Side-chain chemistry in a minibinder against a lipoprotein carrier protein

How can a small helical protein cover a surface where aromatic rings lie among amides and acidic groups? Nonpolar surface gains from burial, while polar groups need new partners to replace the water they lose. The outer-membrane lipoprotein carrier protein of Haemophilus influenzae poses this problem to a 71-residue minibinder. All structures and outcomes here are computed predictions, and none has been confirmed by experiment.

Target sequence: DAASELQMRLAKVDVLSAEFVQTVTSGSGKNVQQGSGKLQIKRPNLFRMETKTPQETQIISDGKTLWFYDPFVQQVTAQWVKNAVNNTPFVLLTSNDKSHWHQYTVTQQSDTFVLKPTLSTSNIKQFDIRVDANGILRNFSTTEKDGQTNLYVLRNITNQTLSDSLFQFKPEKGVEVDDQRKK

Starting binder sequence: MKKVLVLQKLRKAVYFAMEAKKNGKSVTKDDVEFILEGVDTDLISKYSKDGSFAFQKSFRQLLRKLKSLLN

Folding the sequences together gives this model.
């Protein structure tokens, strides 16, 4: 089925480093923000997404904790990945966890896969992934319930080895930690 | 107003307050309210629970920072 095909394609590439351009489009179709950054993936379950423009932020999965770090305000938020998958479909790009995949239904049209949350409480309407039969990830996007779409187009993809330490977050002194893992 | 624009206004308000404090200047509520024109408490309440993981956490962090800069 489409979910199995998507997982098989994503699993063909264990390590990915890429730059991205992000385009934010409102529900009315208007381009309301353009951004850029870097995406790093190491299977299983590790990813690092750094937005560099318009503002520097980082989303990091170390496999168990999903970190959102904003160095501008010197704050980091920690949440369990298992509790965040519903609103953070990027986790699926590196996940082989059945409990993550079961939170989405998958359909396929050619190299485009459409993922829709199974839970009505998700703020995500759908997640789109374009990945070819050779496992080459081209782009992905999220569409939120209000129709806002965030498209990420990958450029300069490399598959060189990445250190596990890239996917660990240790707050420096002065960083306020908002730990939401006990909620 | 679109939630991404509200986030941008909130970030601008935080930046303004941080720069003023770095320069030894007072930060008034009127200055912040000017930057946040069109953003009321109903809209803030609505968007605090909206959007993706990244949006919600960014929104929350900026609000927490702004509040700390204005006390």
């Amino acid at each position: 089925d489409a979910a199995s095909e998507l997982q098989m394609r994503l699993a063909k590439v264990d390590v990915l480093s890429a730059e991205f351009v992000q385009t934010v489009t409102s529900g009315s179709g208007k381009n309301v923000q353009q951004g850029s950054g870097k995406l790093q993936i190491k299977r299983p379950n590790l990813f690092r997404m750094e937005t560099k423009t318009p503002q520097e932020t980082q989303i990091i999965s170390d496999g168990k904790t999903l970190w959102f770090y904003d160095p501008f305000v010197q704050q980091v938020t920690a949440q369990w990945v298992k509790n965040a998958v519903n609103n953070t479909p990027f986790v699926l790009l590196t996940s082989n966890d059945k409990s993550h995949w079961h939170q989405y239904t998958v359909t396929q049209q050619s190299d485009t896969f459409v993922l829709k949350p199974t839970l009505s409480t998700s703020n995500i309407k759908q997640f789109d992934i374009r990945v070819d039969a050779n496992g080459i990830l081209r782009n992905f996007s999220t569409t939120e319930k209000d129709g806002q779409t965030n498209l990420y187009v990958l450029r300069n993809i490399t598959n060189q080895t990445l250190s596990d330490s890239l996917f660990q977050f240790k707050p420096e002194k002065g960083v306020e930690v908002d730990d939401q893992r006990k909620k | 107003m679109k939630k991404v624009l509200v986030l941008q206004k909130l970030r601008k308000a935080v930046y303004f307050a941080m720069e003023a404090k770095k320069n030894g200047k007072s930060v008034t509520k009127d200055d912040v309210e000017f930057i946040l024109e069109g953003v009321d408490t109903d809209l803030i309440s609505k968007y605090s629970k909206d959007g993706s993981f990244a949006f919600q956490k960014s929104f929350r962090q900026l609000l927490r920072k702004l509040k700390s800069l204005l006390n």

Every edit is to the binder, and each mutant is built on, and compared with, the best design so far.

Is predicted binding increased, decreased or unchanged by p.Arg11Tyr? Increased. In the binder's first helix, Arg11 rests against target Gln55 and forms a salt bridge with target Asp70. Tyrosine keeps the Gln55 contact, hydrogen bonds to Asp70 and also meets target Phe72. Its ring probably helps by covering nonpolar surface while its hydroxyl still suits the acid. A close approach of like charges, binder Asp50 and target Asp146, also disappears. The edit is carried forward.

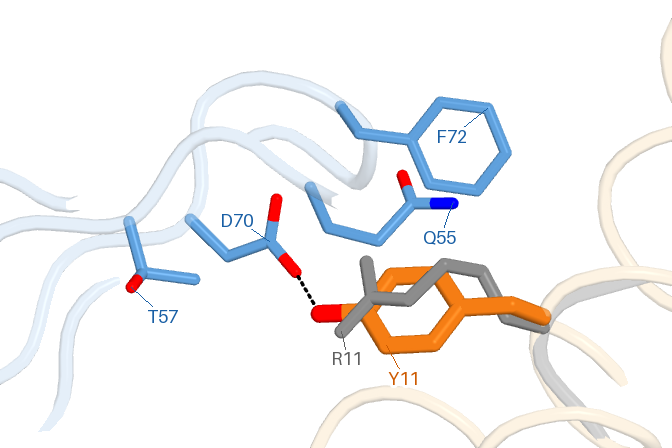
The p.Arg11Tyr edit, with the old side chain gray, the new one orange, and target Gln55, Thr57, Asp70 and Phe72 blue. Each close-up shows one of several predicted models, with close polar atoms joined by dashes; the text goes by what most predictions agree on, which may be fewer bonds.

Is complex formation predicted to be favoured or disfavoured by p.Gly51Tyr? Neither; it is about the same. This loop residue hydrogen bonds to target Asn123 through its backbone, which tyrosine does too, and the added ring finds no steady partner. Nearby, binder Ser52 gains a hydrogen bond to target Glu144, while binder Phe53 loses some contacts. Glycine stays.

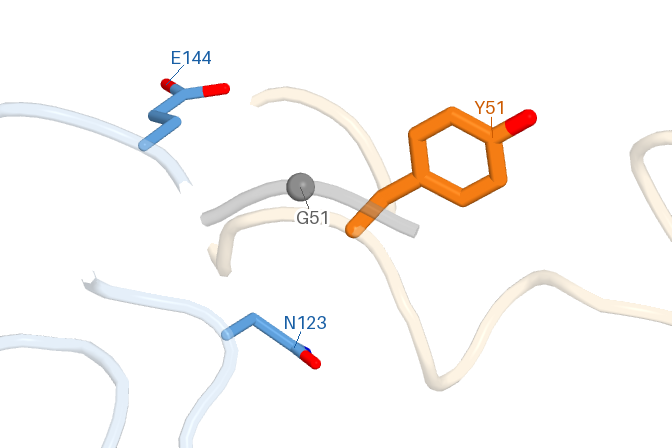
The p.Gly51Tyr edit with target Asn123 and Glu144.

After p.Val14Phe, does predicted binding go down? Yes, by a large margin. Val14, in the first helix, touches target Phe72, and phenylalanine reaches target Val73 as well. However, binder Met18 loses its own contact with Phe72, and binder Asp50 again approaches target Asp146. The bulky ring may disturb the fit of its neighbours, so an added contact need not be a gain. Valine is retained.

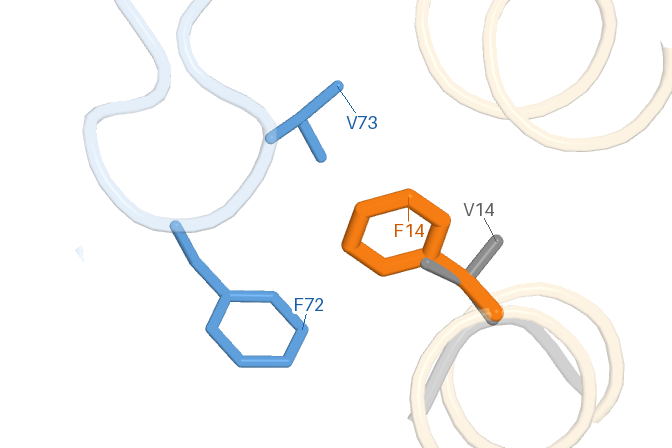
The p.Val14Phe edit with target Phe72 and Val73.

Does p.Lys2Asp/p.Asp50Ala/p.Lys57Ile do anything to binding at all? Yes, it is predicted to strengthen it. In the fourth helix, Ile57 gives up lysine's hydrogen bonds to target Gln79 and Gln180 but still lies against target Phe68 and Thr77, a plausible setting for a nonpolar side chain. In the loops, Asp2 only grazes target Ser26, where lysine made fuller contact, and position 50 remains at the fringe of target Asn123, now without its charge. The edits arrive together, so none can take the credit alone. All three are carried forward.

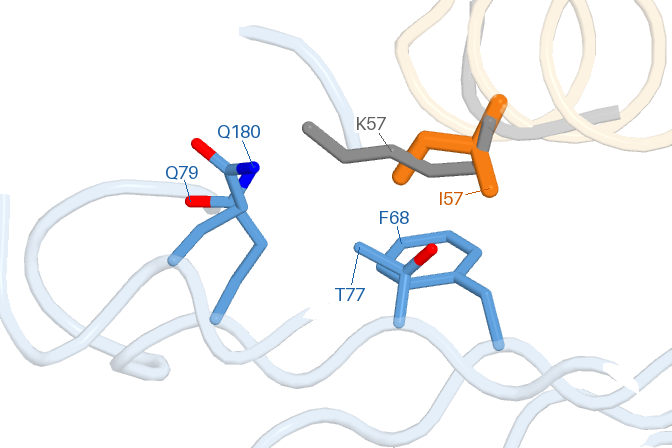
The p.Lys57Ile edit with target Phe68, Thr77, Gln79 and Gln180.

Should p.Thr41Asp be tagged better, worse or a tie for predicted binding? Slightly better. Neither threonine nor aspartate at this position in the third helix makes lasting contact with the target, so the contacts do not explain the small gain. The edit joins the best design so far.

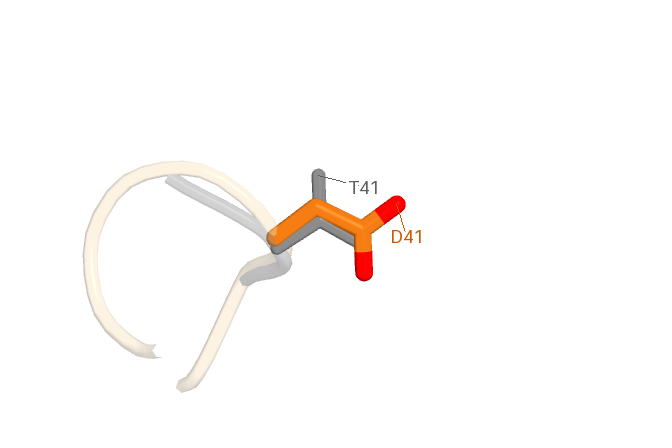
The p.Thr41Asp edit, with no target residue close enough to be drawn.

Can p.Gln56Asn be regarded as beneficial for engaging the target? No, it is predicted to be inconsequential. Gln56, in the fourth helix, only brushes target Asn123, and the shorter amide makes similarly faint contact with target Asn87 and Asn123. A conservative swap at the rim seems to matter little, and glutamine stays.

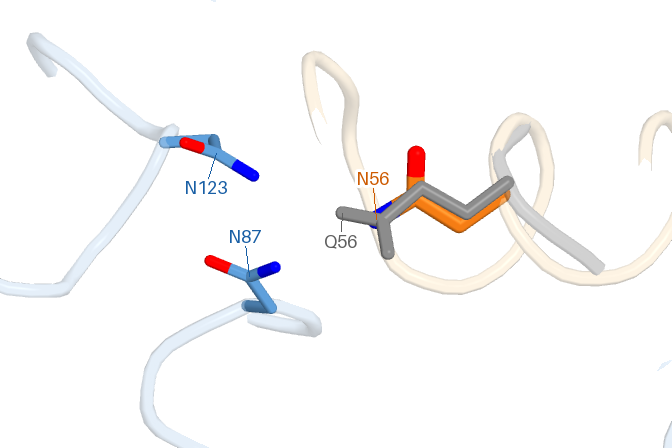
The p.Gln56Asn edit with target Asn87 and Asn123.

Does p.Lys3Gln leave modelled binding increased, decreased or unchanged? Slightly decreased. From the first helix, Lys3 forms salt bridges with target Glu144 and Asp146 and a hydrogen bond with target Gln148. Glutamine still hydrogen bonds to both acids and touches Gln148, which may soften the loss, but it offers no positive charge to this acidic patch. Lysine is kept.

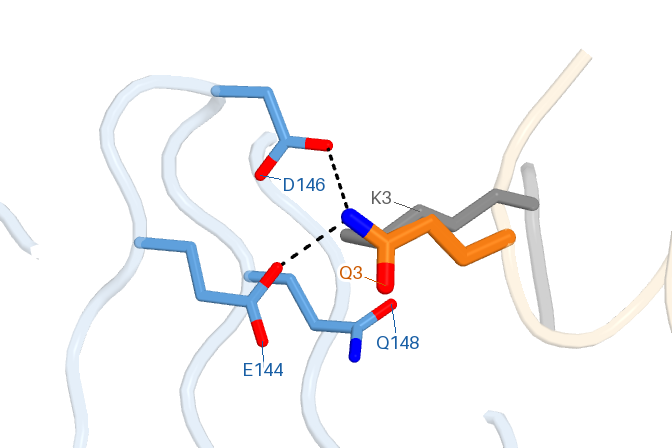
The p.Lys3Gln edit with target Glu144, Asp146 and Gln148.

Is the modelled complex favoured or disfavoured by p.Lys3His/p.Met18Phe/p.Gly51His? Disfavoured. Histidine is mostly uncharged at neutral pH, and His3 loses the salt bridges, although it hydrogen bonds to target Asp146 and Gln148. Phe18, in the first helix, meets target Phe72 as methionine does, but binder Leu62 loses touch with that ring. His51 keeps the backbone bond to target Asn123 and adds contact with Asp146. The lost charge fits the previous mutant, yet the blame cannot be divided among these edits. None is kept.

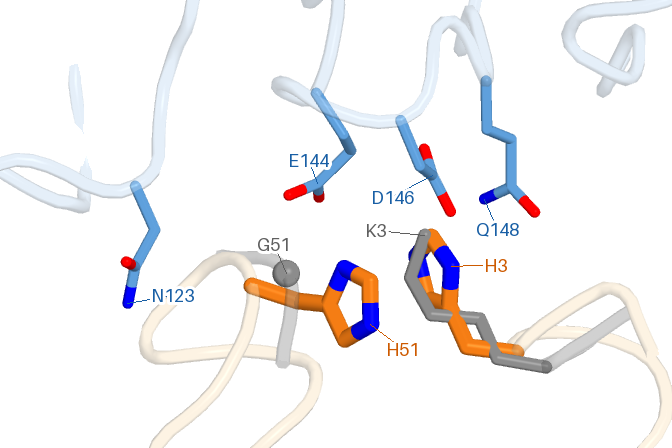
The p.Lys3His/p.Gly51His edits with target Asn123, Glu144, Asp146 and Gln148.

Is binding expected to drop after p.Tyr15Trp? No, it stays about level. Tyr15, in the first helix, leans on target Phe72, whereas the larger tryptophan hardly reaches it. Elsewhere, binder Arg60 gains a salt bridge with target Asp178, which might offset the looser contact. Tyrosine remains.

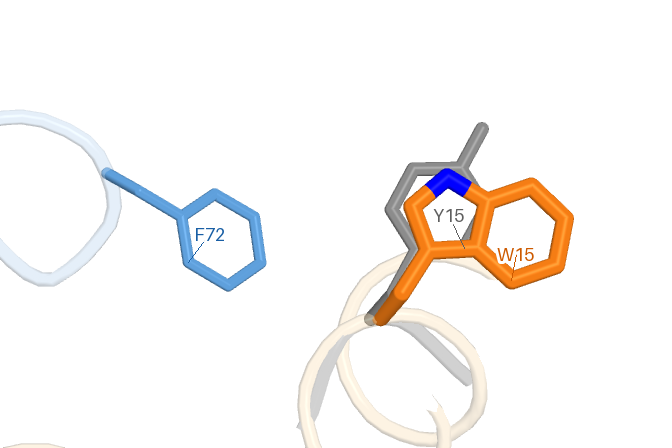
The p.Tyr15Trp edit with target Phe72.

Does p.Phe53Ala do anything to predicted binding? Not really; it is about neutral. Phe53, in the fourth helix, sits against target Phe68, Gln79, Ala84 and Asn87, and its backbone hydrogen bonds to that of Asn87. Alanine loses Gln79 and Ala84 but preserves the rest, including the backbone bond. The ring apparently contributes less than its contacts suggest. The edit is not adopted.

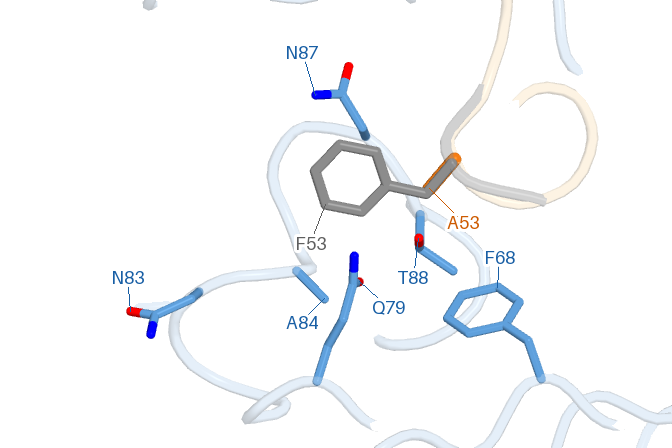
The p.Phe53Ala edit with target Phe68, Gln79, Ala84 and Asn87.

Which tag fits the computed binding of p.Gln61Ser: better, worse or tie? Worse. Gln61 extends from the fourth helix to hydrogen bond with target Thr77 and the backbone of target Phe68, while also lying against and bonding to target Gln75. Serine bonds only to Gln75. It is polar, but probably too short to span this network, so glutamine stays.

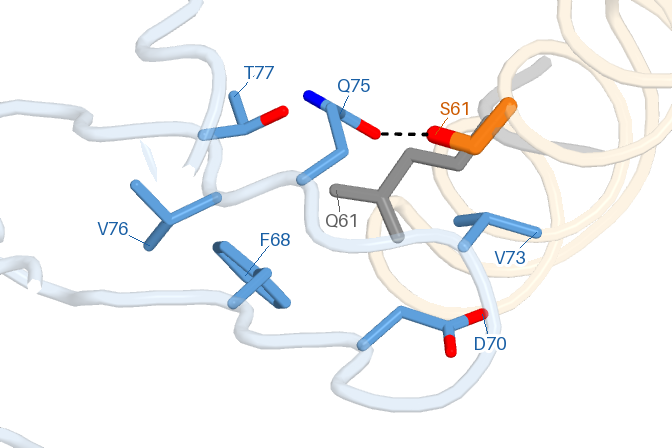
The p.Gln61Ser edit with target Phe68, Gln75 and Thr77.

Can p.Val4Ile/p.Phe53His/p.Ile57Met be regarded as beneficial for engaging the target? No, it is predicted to be detrimental. Ile4, in the first helix, keeps valine's contacts with target Val32 and Gln33, and Met57 keeps those with target Phe68 and Thr77. His53 loses target Gln79 but adds a hydrogen bond to target Asn87. Binder Leu62 again parts from target Phe72. Burying polar histidine or ordering flexible methionine could carry a cost, but the contacts single out no cause. All three edits are dropped.

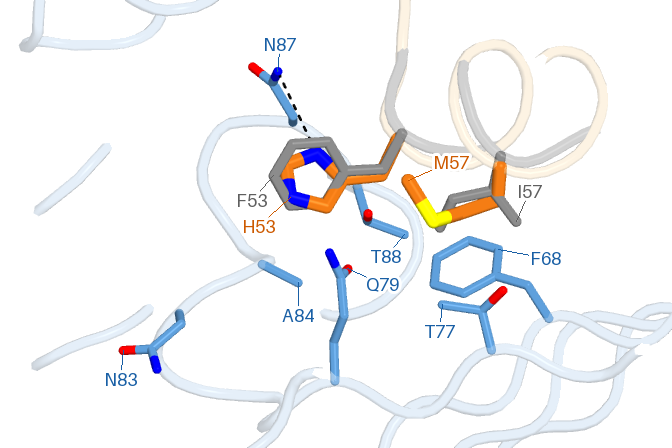
The p.Phe53His/p.Ile57Met edits with target Phe68, Thr77, Gln79, Ala84 and Asn87.

Is computed binding increased, decreased or unchanged by p.Phe53Leu? Essentially unchanged. Leucine reaches the same target residues as phenylalanine and keeps the backbone bond to target Asn87. Together with the alanine mutant, this suggests that position 53 does not need an aromatic ring. With no clear gain, phenylalanine stays.

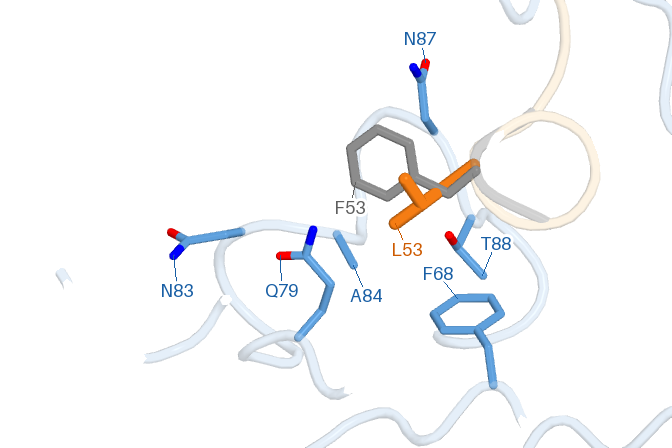
The p.Phe53Leu edit with target Phe68, Gln79, Ala84 and Asn87.

Is complex formation expected to be favoured or disfavoured by p.Val4Asn? Neither; it is about the same. Asparagine gives up valine's contacts with target Val32 and Gln33 and hydrogen bonds to target Gln148 instead, apparently an even trade. Valine is retained.

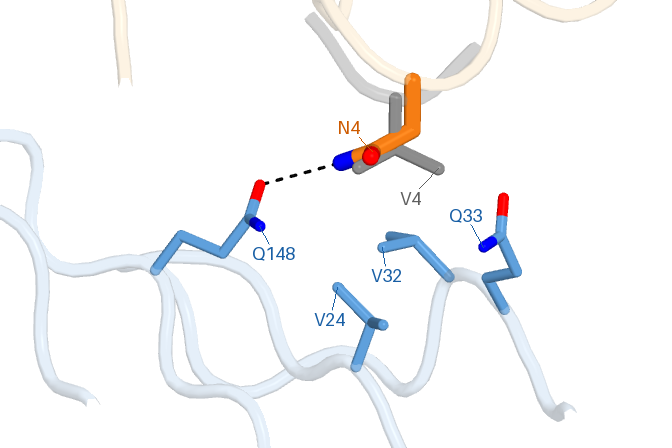
The p.Val4Asn edit with target Val24, Val32, Gln33 and Gln148.

The best design overall carries p.Lys2Asp/p.Arg11Tyr/p.Thr41Asp/p.Asp50Ala/p.Lys57Ile. Its predicted binding ranks far above that of the start, and its interface is modelled with confidence.

Final binder sequence: MDKVLVLQKLYKAVYFAMEAKKNGKSVTKDDVEFILEGVDDDLISKYSKAGSFAFQISFRQLLRKLKSLLN

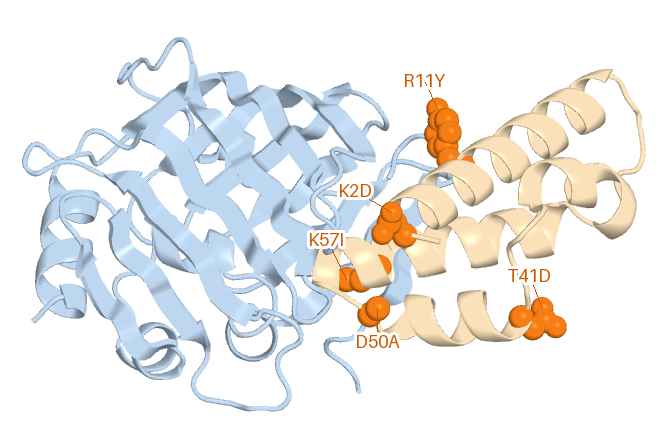
The whole final complex, with the target pale blue, the binder pale orange and the side chains that differ from the start as orange spheres.

What, then, does this target want from a binder? Around target Phe72, the predictions favour a largely nonpolar cluster of binder Tyr11, Val14, Tyr15, Met18 and Leu62, with tyrosine preferred to arginine at 11 and a compact side chain at 14. They favour a positive charge at binder position 3, facing target Glu144 and Asp146, and the reach of glutamine at 61, facing the target strands that carry Phe68, Gln75 and Thr77. Binder Ile57 appears to suit target Phe68, although it wins only alongside other edits. Binder positions 51 and 53 bond through their backbones and tolerate quite different side chains, and 4, 15 and 56 accept the single edits tried. The predictions argue against a bulky ring at 14 above all, against shortening the side chain at 61, and more mildly against neutralising position 3.